# Side-chain edits in a minibinder against a bacterial multicopper oxidase domain-containing protein

The target is a bacterial multicopper oxidase domain-containing protein, possibly a single domain of it.

Target sequence: MLAYADLAPVDALALPPRAPDRELDVTLQMIDGGRRWYINGAGYGDNDPLDVRAGERVRLNLRNETMMFHPMHLHGHTFALAGRAGSGIRKDTVNVLPMQSLPVDVEAVNPGQWLLHCHNAYHHELGMMTVFSYLV

Starting binder sequence: QINMENGLDEKKMKAFAKMLRRFIKEEGDKEIADEVRRFLRLLTKKFKKNGNRMSKAEFKQFVKDFQQ

This is the structural model for those sequences.
Amino acid sequence: MLAYADLAPVDALALPPRAPDRELDVTLQMIDGGRRWYINGAGYGDNDPLDVRAGERVRLNLRNETMMFHPMHLHGHTFALAGRAGSGIRKDTVNVLPMQSLPVDVEAVNPGQWLLHCHNAYHHELGMMTVFSYLV
Amino acid sequence: QINMENGLDEKKMKAFAKMLRRFIKEEGDKEIADEVRRFLRLLTKKFKKNGNRMSKAEFKQFVKDFQQ
């Protein structure tokens, strides 16, 4: 079985090795039998932003507590799988499997306010969206 | 909709497979759809090999094995 960590970064530059400056949890939840889809216990508009500072390497601990696949998309940035030098694959979307825990790293190099959401329109319209937000 | 506290039986597996086929049909990203299709194919084989049942722990292990 081929895992993300085993893939060579053919199409993108791997992140240089270093520990993350900040670790944030991103827990994906189905609420009320799928009537709502949450990040970190609340829907978009009610959930706390993911706060970062420019220049940080940020580890997002993606935790899919649902039985559905969630392709998570971060605007304006790319993910790398958490790992040592040369082992990460950089993408703007990562598919989080049912009941999977998947740490990913992001270089905070694009100040602003950016959406992080499930690519599935139904899920993000029902709340699976938050903001990747740069602290001033 | 799929409660995994008692794992997957045949009824739950049929419901889950239907859910995944709908996901695949609606997914516009070919790579994501192909990954879910492979997941469903391998899960179906494992489920049958497991006597048409799979505990919560066995499912979690399947997911770990799939992602490696």
């Amino acid at each position: 079985m081929l895992a993300y960590a085993d893939l060579a970064p053919v199409d993108a530059l791997a992140l240089p090795p270093r520990a993350p400056d900040r670790e944030l949890d991103v827990t994906l939840q189905m609420i009320d039998g799928g009537r709502r889809w949450y990040i970190n216990g609340a829907g978009y508009g009610d959930n706390d932003p993911l706060d970062v500072r420019a220049g940080e390497r940020v580890r997002l601990n993606l935790r899919n507590e649902t039985m559905m696949f969630h392709p998570m998309h971060l605007h304006g940035h790319t993910f790398a799988l958490a790992g040592r030098a040369g082992s990460g694959i950089r993408k703007d979307t990562v598919n989080v499997l049912p009941m999977q825990s998947l740490p990913v790293d992001v270089e905070a190099v694009n100040p602003g306010q950016w959406l992080l959401h499930c690519h599935n329109a139904y899920h993000h319209e029902l709340g699976m969206m938050t903001v990747f937000s740069y602290l001033v | 909709q799929i409660n995994m506290e008692n794992g997957l039986d045949e009824k739950k597996m049929k419901a889950f497979a239907k859910m995944l086929r709908r996901f695949i049909k609606e997914e516009g990203d070919k790579e994501i759809a192909d990954e879910v299709r492979r997941f469903l194919r391998l899960l179906t084989k494992k489920f049958k090999k497991n006597g048409n049942r799979m505990s919560k722990a066995e499912f979690k292990q399947f997911v770990k094995d799939f992602q490696q």

All structures are computed, and every statement about binding rests on a prediction rather than a measurement.

## 1. p.Ile2Phe, p.Phe16Ser, p.Asp34Glu and p.Gln67Arg

With these four edits, the binder is expected to be much weaker than the starting design. Originally, Ile2 in its N-terminal loop and Phe16 in helix 1 rest against target Met67, while Gln67 near its C-terminus hydrogen-bonds to target Gln100. Asp34 in helix 2 has no stable partner. The variant cannot be placed reliably on the target. Losing the aromatic ring at position 16 is a plausible cause, but no edit is isolated.

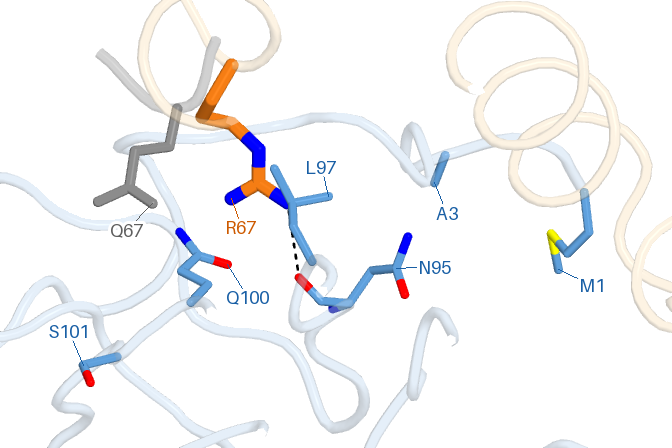
The p.Gln67Arg site near target Asn95, Leu97 and Gln100, with the old side chain in gray, the new in orange and target residues in blue. Here and below, any dashes link polar atoms that lie close in one sampled model; the description keeps to bonds found in a majority of the models.

## 2. p.Met4Gln, p.Phe16Leu, p.Phe23Tyr and p.Val63Ile

This combination underperforms the starting design by a wide margin in silico, and again yields no trustworthy binding mode. Each edit alters a hydrophobic contact: binder Met4 with target Met67 and Met99, Phe16 with Met67, Phe23 with Met68, Phe69 and Pro71, and Val63 with Leu97 and Gln100. Added polarity or altered shape could disturb this largely nonpolar surface, although the effects cannot be separated.

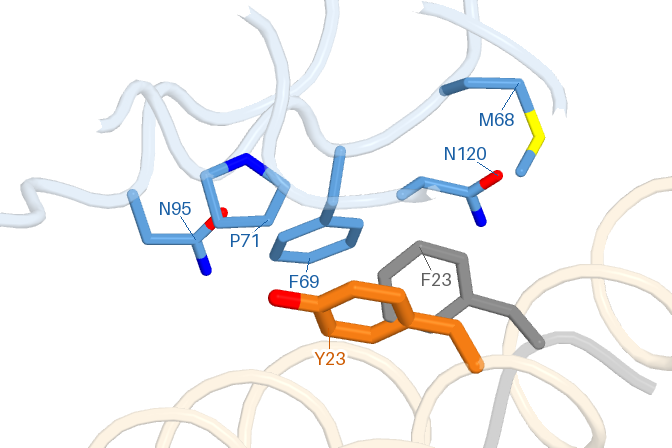
The p.Phe23Tyr site with target Met68, Phe69, Pro71, Asn95 and Asn120.

## 3. p.Phe16Trp

The edit p.Phe16Trp is predicted to be beneficial, and the variant becomes the current lead. Tryptophan keeps the helix 1 contact with target Met67, reaches Pro98 and hydrogen-bonds to the Met67 backbone. The indole probably suits this target loop because it offers both a broad nonpolar face and an NH donor, which phenylalanine lacks. Nearby, binder Leu20 gains target Met68 and Phe23 gains Asn120, while binder Met19 loses Met68.

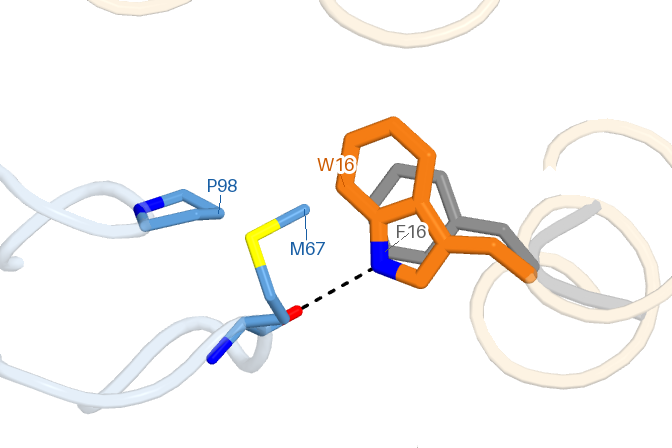
The p.Phe16Trp site with target Met67 and Pro98.

## 4. p.Ile32Tyr

Computed binding goes down with p.Ile32Tyr. In helix 2, isoleucine lies against target Pro71; tyrosine retains that contact and extends to Asn95, but a hydrogen bond between binder Glu27 and target His119 disappears. The ring may be too bulky for this spot, so that touching more of the target brings no advantage.

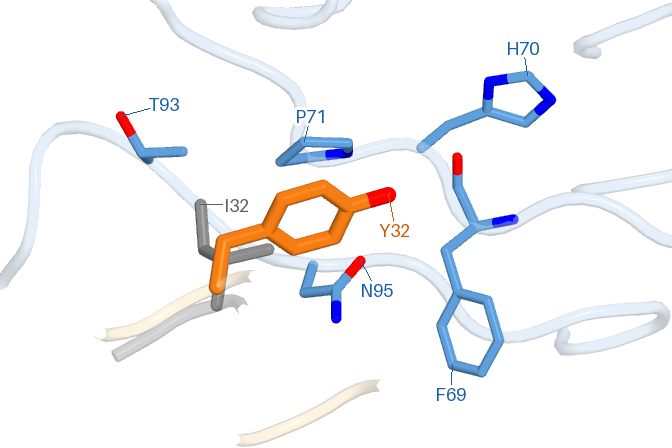
The p.Ile32Tyr site with target Phe69, Pro71, Thr93 and Asn95.

## 5. p.Gln1Ile, p.Phe66Ala, p.Gln67Leu and p.Gln68Tyr

The predicted effect of these terminal edits is strongly negative. Ile1 keeps the original contact with target Met30 and adds Gly33, and Tyr68 reaches target Leu81, Gln100 and Leu102, where glutamine had no lasting partner. However, Ala66 at the end of helix 3 gives up target Leu97, and Leu67 gives up Gln100. Uncovering Leu97 may outweigh the gains, though the trial cannot single out one edit.

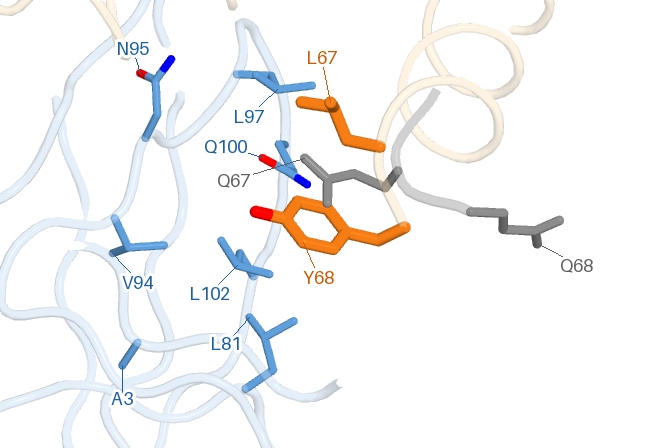
The p.Gln68Tyr and p.Gln67Leu sites with target Leu81, Asn95, Leu97, Gln100 and Leu102.

## 6. p.Ile32Asn

The p.Ile32Asn variant is expected to be a far weaker binder than the current lead. Asparagine only grazes target Pro71 and Asn95, and the bond from binder Glu27 to target His119 is again lost. A polar amide is presumably a poor cover for the proline ring. Together with trial 4, this suggests that position 32 needs a compact hydrophobic side chain.

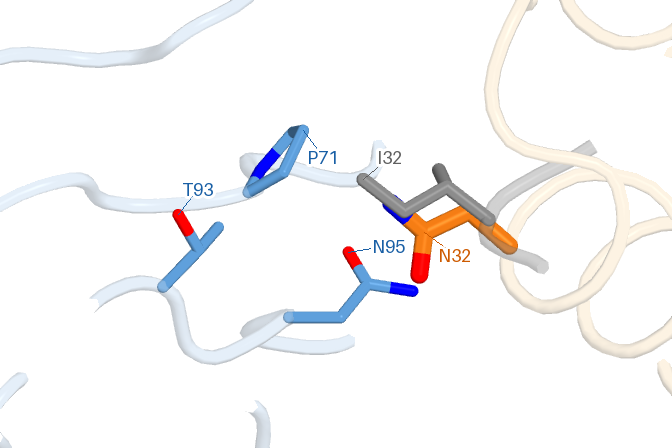
The p.Ile32Asn site with target Pro71, Thr93 and Asn95.

## 7. p.Phe62Leu

The edit p.Phe62Leu is predicted to be strongly deleterious. Neither side chain at this helix 3 position makes persistent contact with the target, so the contacts do not explain the result. The phenyl ring may support the binder's own fold.

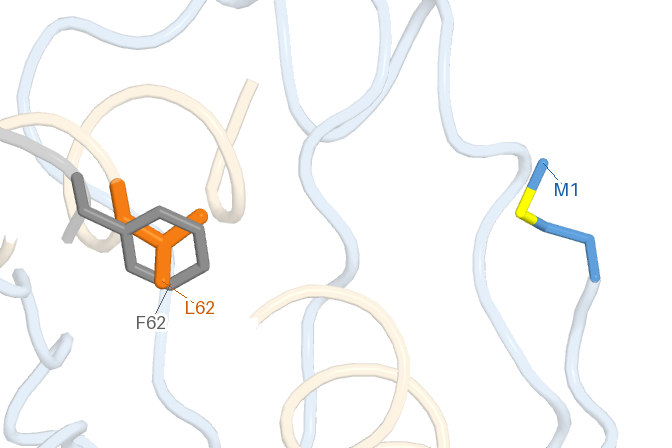
The p.Phe62Leu site with target Met1.

## 8. p.Gln67Arg

On its own, p.Gln67Arg outperforms the current lead in silico and is carried forward. Glutamine rested against target Gln100, whereas arginine lies along Leu97 and hydrogen-bonds to the backbone of Asn95. Its long aliphatic stem and terminal donors appear suited to a nonpolar side chain beside an accessible carbonyl. Binder Gln1 and Ile2 also pick up target Gly33 and Met67, respectively, while the Glu27 bond to target His119 is lost. The same edit appears in trial 1, showing that a poor combination can conceal a useful change.

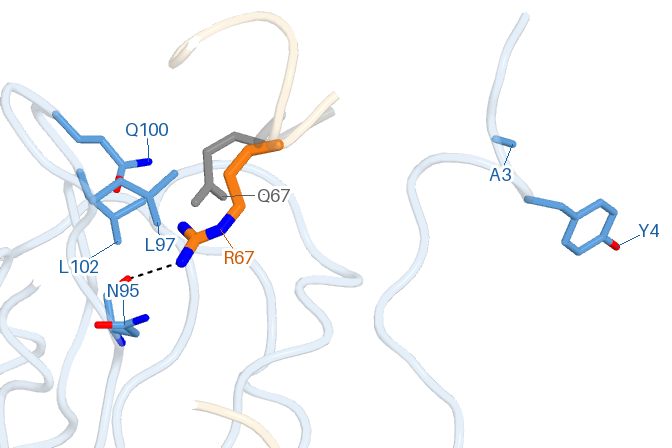
The p.Gln67Arg site with target Asn95, Leu97, Gln100 and Leu102.

## 9. p.Phe23Trp

For p.Phe23Trp, the predicted effect is negative. Tryptophan still meets target Met68, Phe69 and Pro71 but no longer touches Asn120, and a new contact between binder Arg67 and target Gln100 does not compensate. Phenylalanine seems to fit this helix 1 site closely enough that a larger ring sits less well.

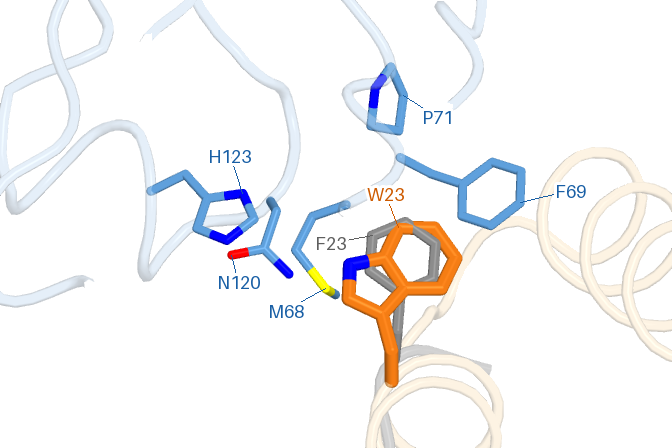
The p.Phe23Trp site with target Met68, Phe69, Pro71, Asn120 and His123.

## 10. p.Leu20Phe, p.Phe23Ile, p.Glu35His and p.Phe59Met

Computed binding falls sharply with these edits, and no dependable complex emerges. In the current lead, binder Leu20 and Phe23 both cover target Met68 and Phe69, Glu35 hydrogen-bonds to Asn95, and Phe59 spans Met67, Pro98 and Met99. Reshaping central contacts on all three helices at once probably destroys the fit, but individual contributions are unknown.

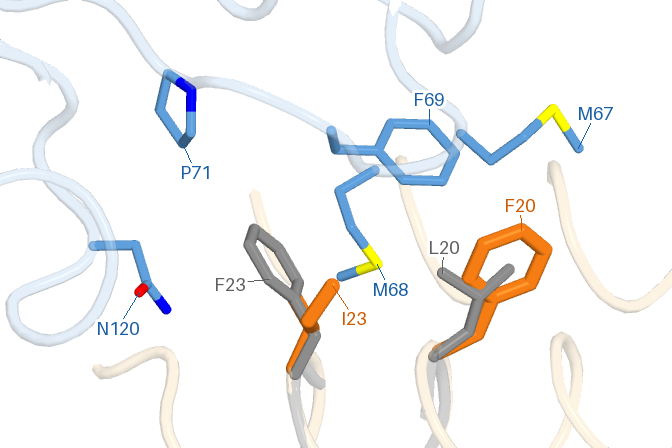
The p.Phe23Ile and p.Leu20Phe sites, with the variant laid onto the earlier design's pose, beside target Met67, Met68, Phe69, Pro71 and Asn120.

## 11. p.Leu42Glu

The edit p.Leu42Glu is predicted to be neutral and is not retained. Neither residue at this helix 2 position engages the target, which probably explains why a charge is tolerated. Binder Gln1 loses target Gly33 without evident cost.

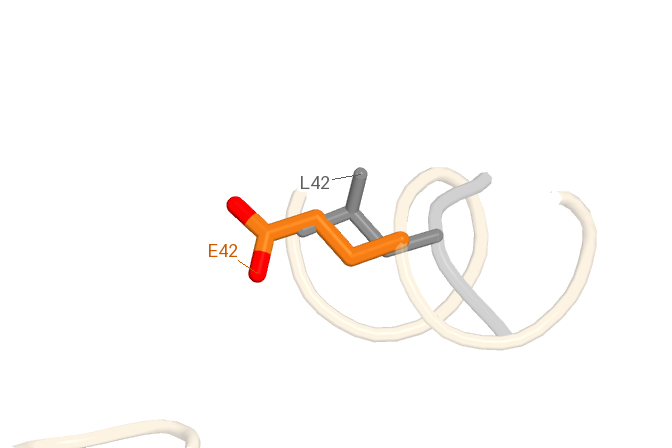
The p.Leu42Glu site, with no target residue close enough to be drawn.

## 12. p.Gly28Glu

With p.Gly28Glu, computed binding is essentially unchanged, and the current lead stands. This binder loop position makes no sustained target contact before or after the edit, and apparently does not depend on the flexibility of glycine.

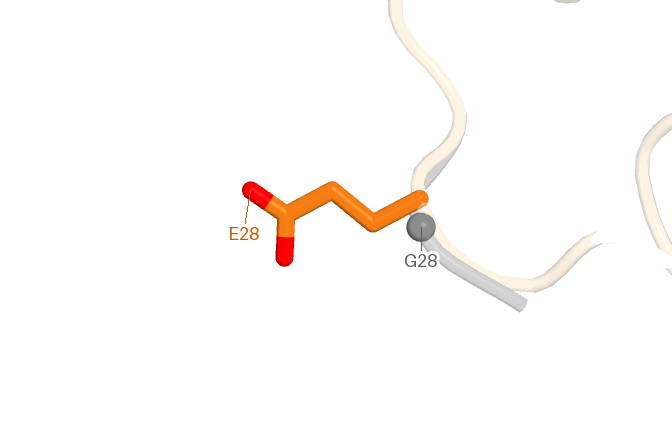
The p.Gly28Glu site, with no target residue near enough to be shown.

## 13. p.Ile2Leu, p.Leu43Val, p.Ser55Thr and p.Lys60Leu

This variant is expected to be a stronger binder, and it becomes the current lead with all four edits. Leu2 keeps the contact with target Met67, and Leu60 in helix 3 keeps that with Met99. Positions 43 in helix 2 and 55 in a loop stay clear of the target. Binder Gln1 loses target Gly33, and a salt bridge from binder Glu31 to target Lys91 disappears. Leucine may be a better neighbour for methionine than charged lysine is, but the contacts offer no clear explanation and the credit belongs to the set.

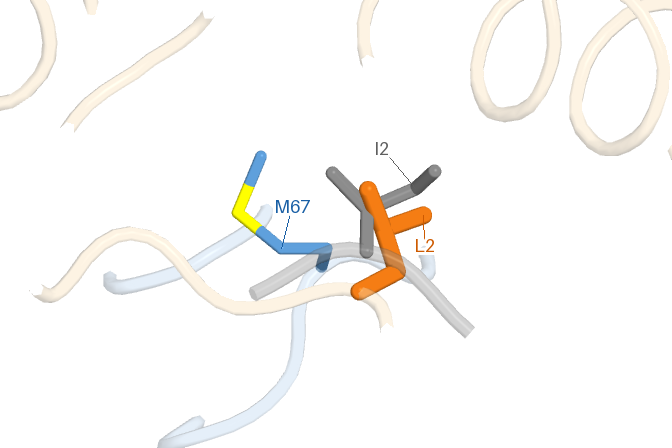
The p.Ile2Leu site with target Met67.

## 14. p.Met19Trp

The p.Met19Trp variant performs about as well as the current lead in silico and is not adopted. Methionine in helix 1 touches only target Met68; tryptophan also reaches Met30, Trp37 and Met67, and binder Glu27 regains target His119. There is evidently room for a large ring, but the contacts do not reveal why the wider coverage brings no predicted gain.

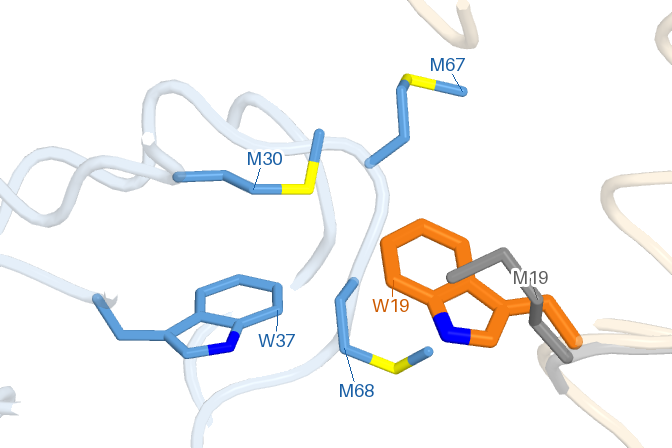
The p.Met19Trp site with target Met30, Trp37, Met67 and Met68.

## 15. p.Arg67Pro

The predicted effect of p.Arg67Pro is negligible, so arginine stays. Proline loses both the hydrogen bond to the target Asn95 backbone and the contact with Leu97. However, binder Gln68 takes over both roles, and binder Phe39 also reaches Leu97. These interactions may therefore matter more than which residue of the tail supplies them.

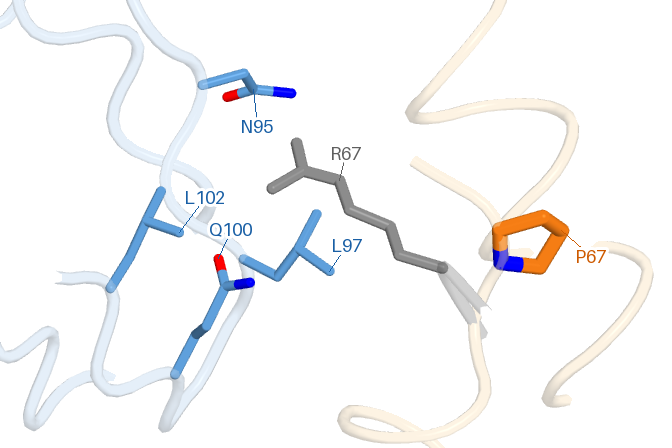
The p.Arg67Pro site with target Asn95, Leu97, Gln100 and Leu102.

## 16. p.Ile32Val

Computed binding holds level with p.Ile32Val, which is not carried forward. Valine maintains the contact with target Pro71 and adds Asn95, while binder Glu31 recovers its salt bridge with target Lys91. Like isoleucine, valine is compact, branched and nonpolar, consistent with the preference inferred from tyrosine and asparagine.

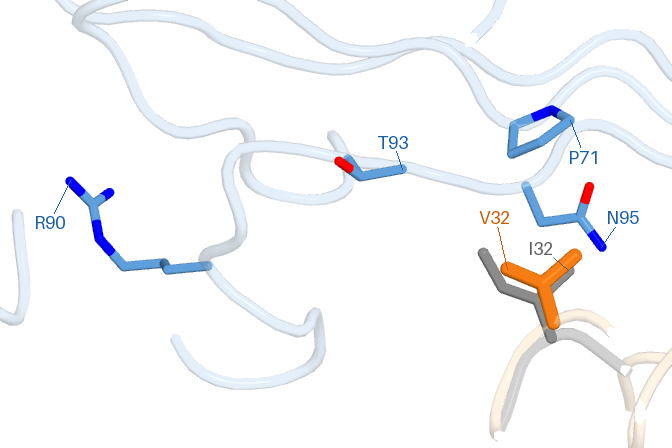
The p.Ile32Val site with target Pro71, Arg90, Thr93 and Asn95.

## 17. p.Met4Phe

The edit p.Met4Phe is predicted to be neutral and leaves the current lead in place. Phenylalanine keeps target Met67 and adds Met99, but binder Leu2 loses Met67. The N-terminal loop seems to exchange one hydrophobic contact for another.

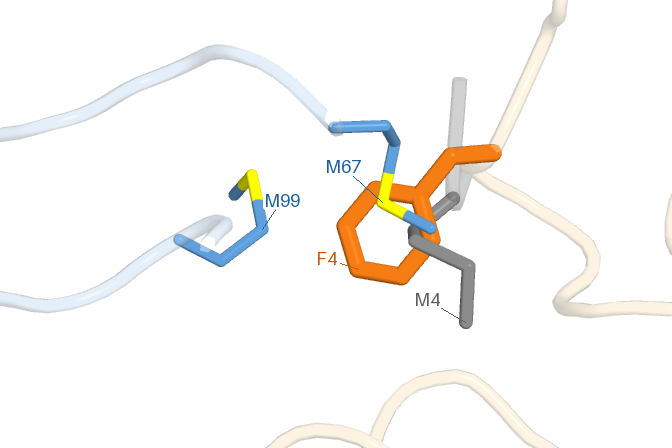
The p.Met4Phe site with target Met67 and Met99.

## The best design and what the target favors

The best design comes from trial 13 and carries p.Ile2Leu, p.Phe16Trp, p.Leu43Val, p.Ser55Thr, p.Lys60Leu and p.Gln67Arg. It is expected to be a much stronger binder than the starting design, and its interface is modelled with confidence.

Final binder sequence: QLNMENGLDEKKMKAWAKMLRRFIKEEGDKEIADEVRRFLRLVTKKFKKNGNRMTKAEFLQFVKDFRQ

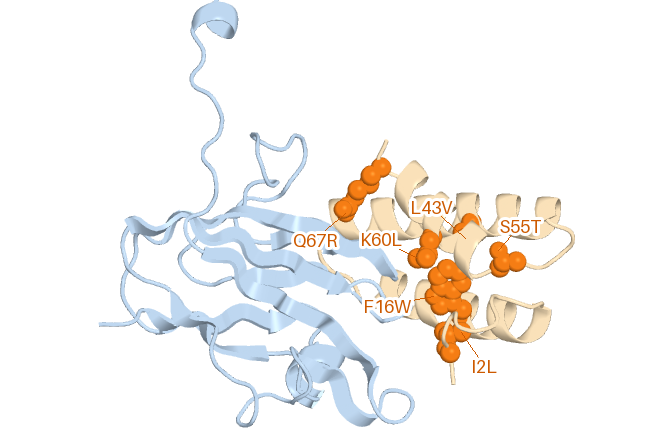
The final complex, with the target in pale blue, the binder in pale orange and side chains that differ from the start as orange spheres.

The predictions favor hydrophobic coverage of two target stretches, Met67 to Pro71 and Leu97 to Met99. Binder Leu2, Met4, Trp16, Met19, Leu20, Phe23, Ile32 and Val36 cover the first, Leu60, Val63 and Phe66 cover the second, and Phe39 and Phe59 bridge the two. Shape matters within this surface: tryptophan is preferred at position 16, phenylalanine at 23, and isoleucine or valine at 32.

Hydrogen bonds accompany the packing, from binder Trp16 to the target Met67 backbone, from Glu35 to Asn95, and from Arg67 to the Asn95 backbone, a role that Gln68 can assume. Binder positions 28 and 42 tolerate glutamate, and 4 and 19 accept aromatic rings without predicted gain.

The predictions argue against tryptophan at 23, a bulky or polar residue at 32, and leucine in place of Phe62, even though that residue has no steady target contact. They also disfavor the combinations that remove aromatic rings from 16, 23, 59 or 66, although those losses are never tested alone.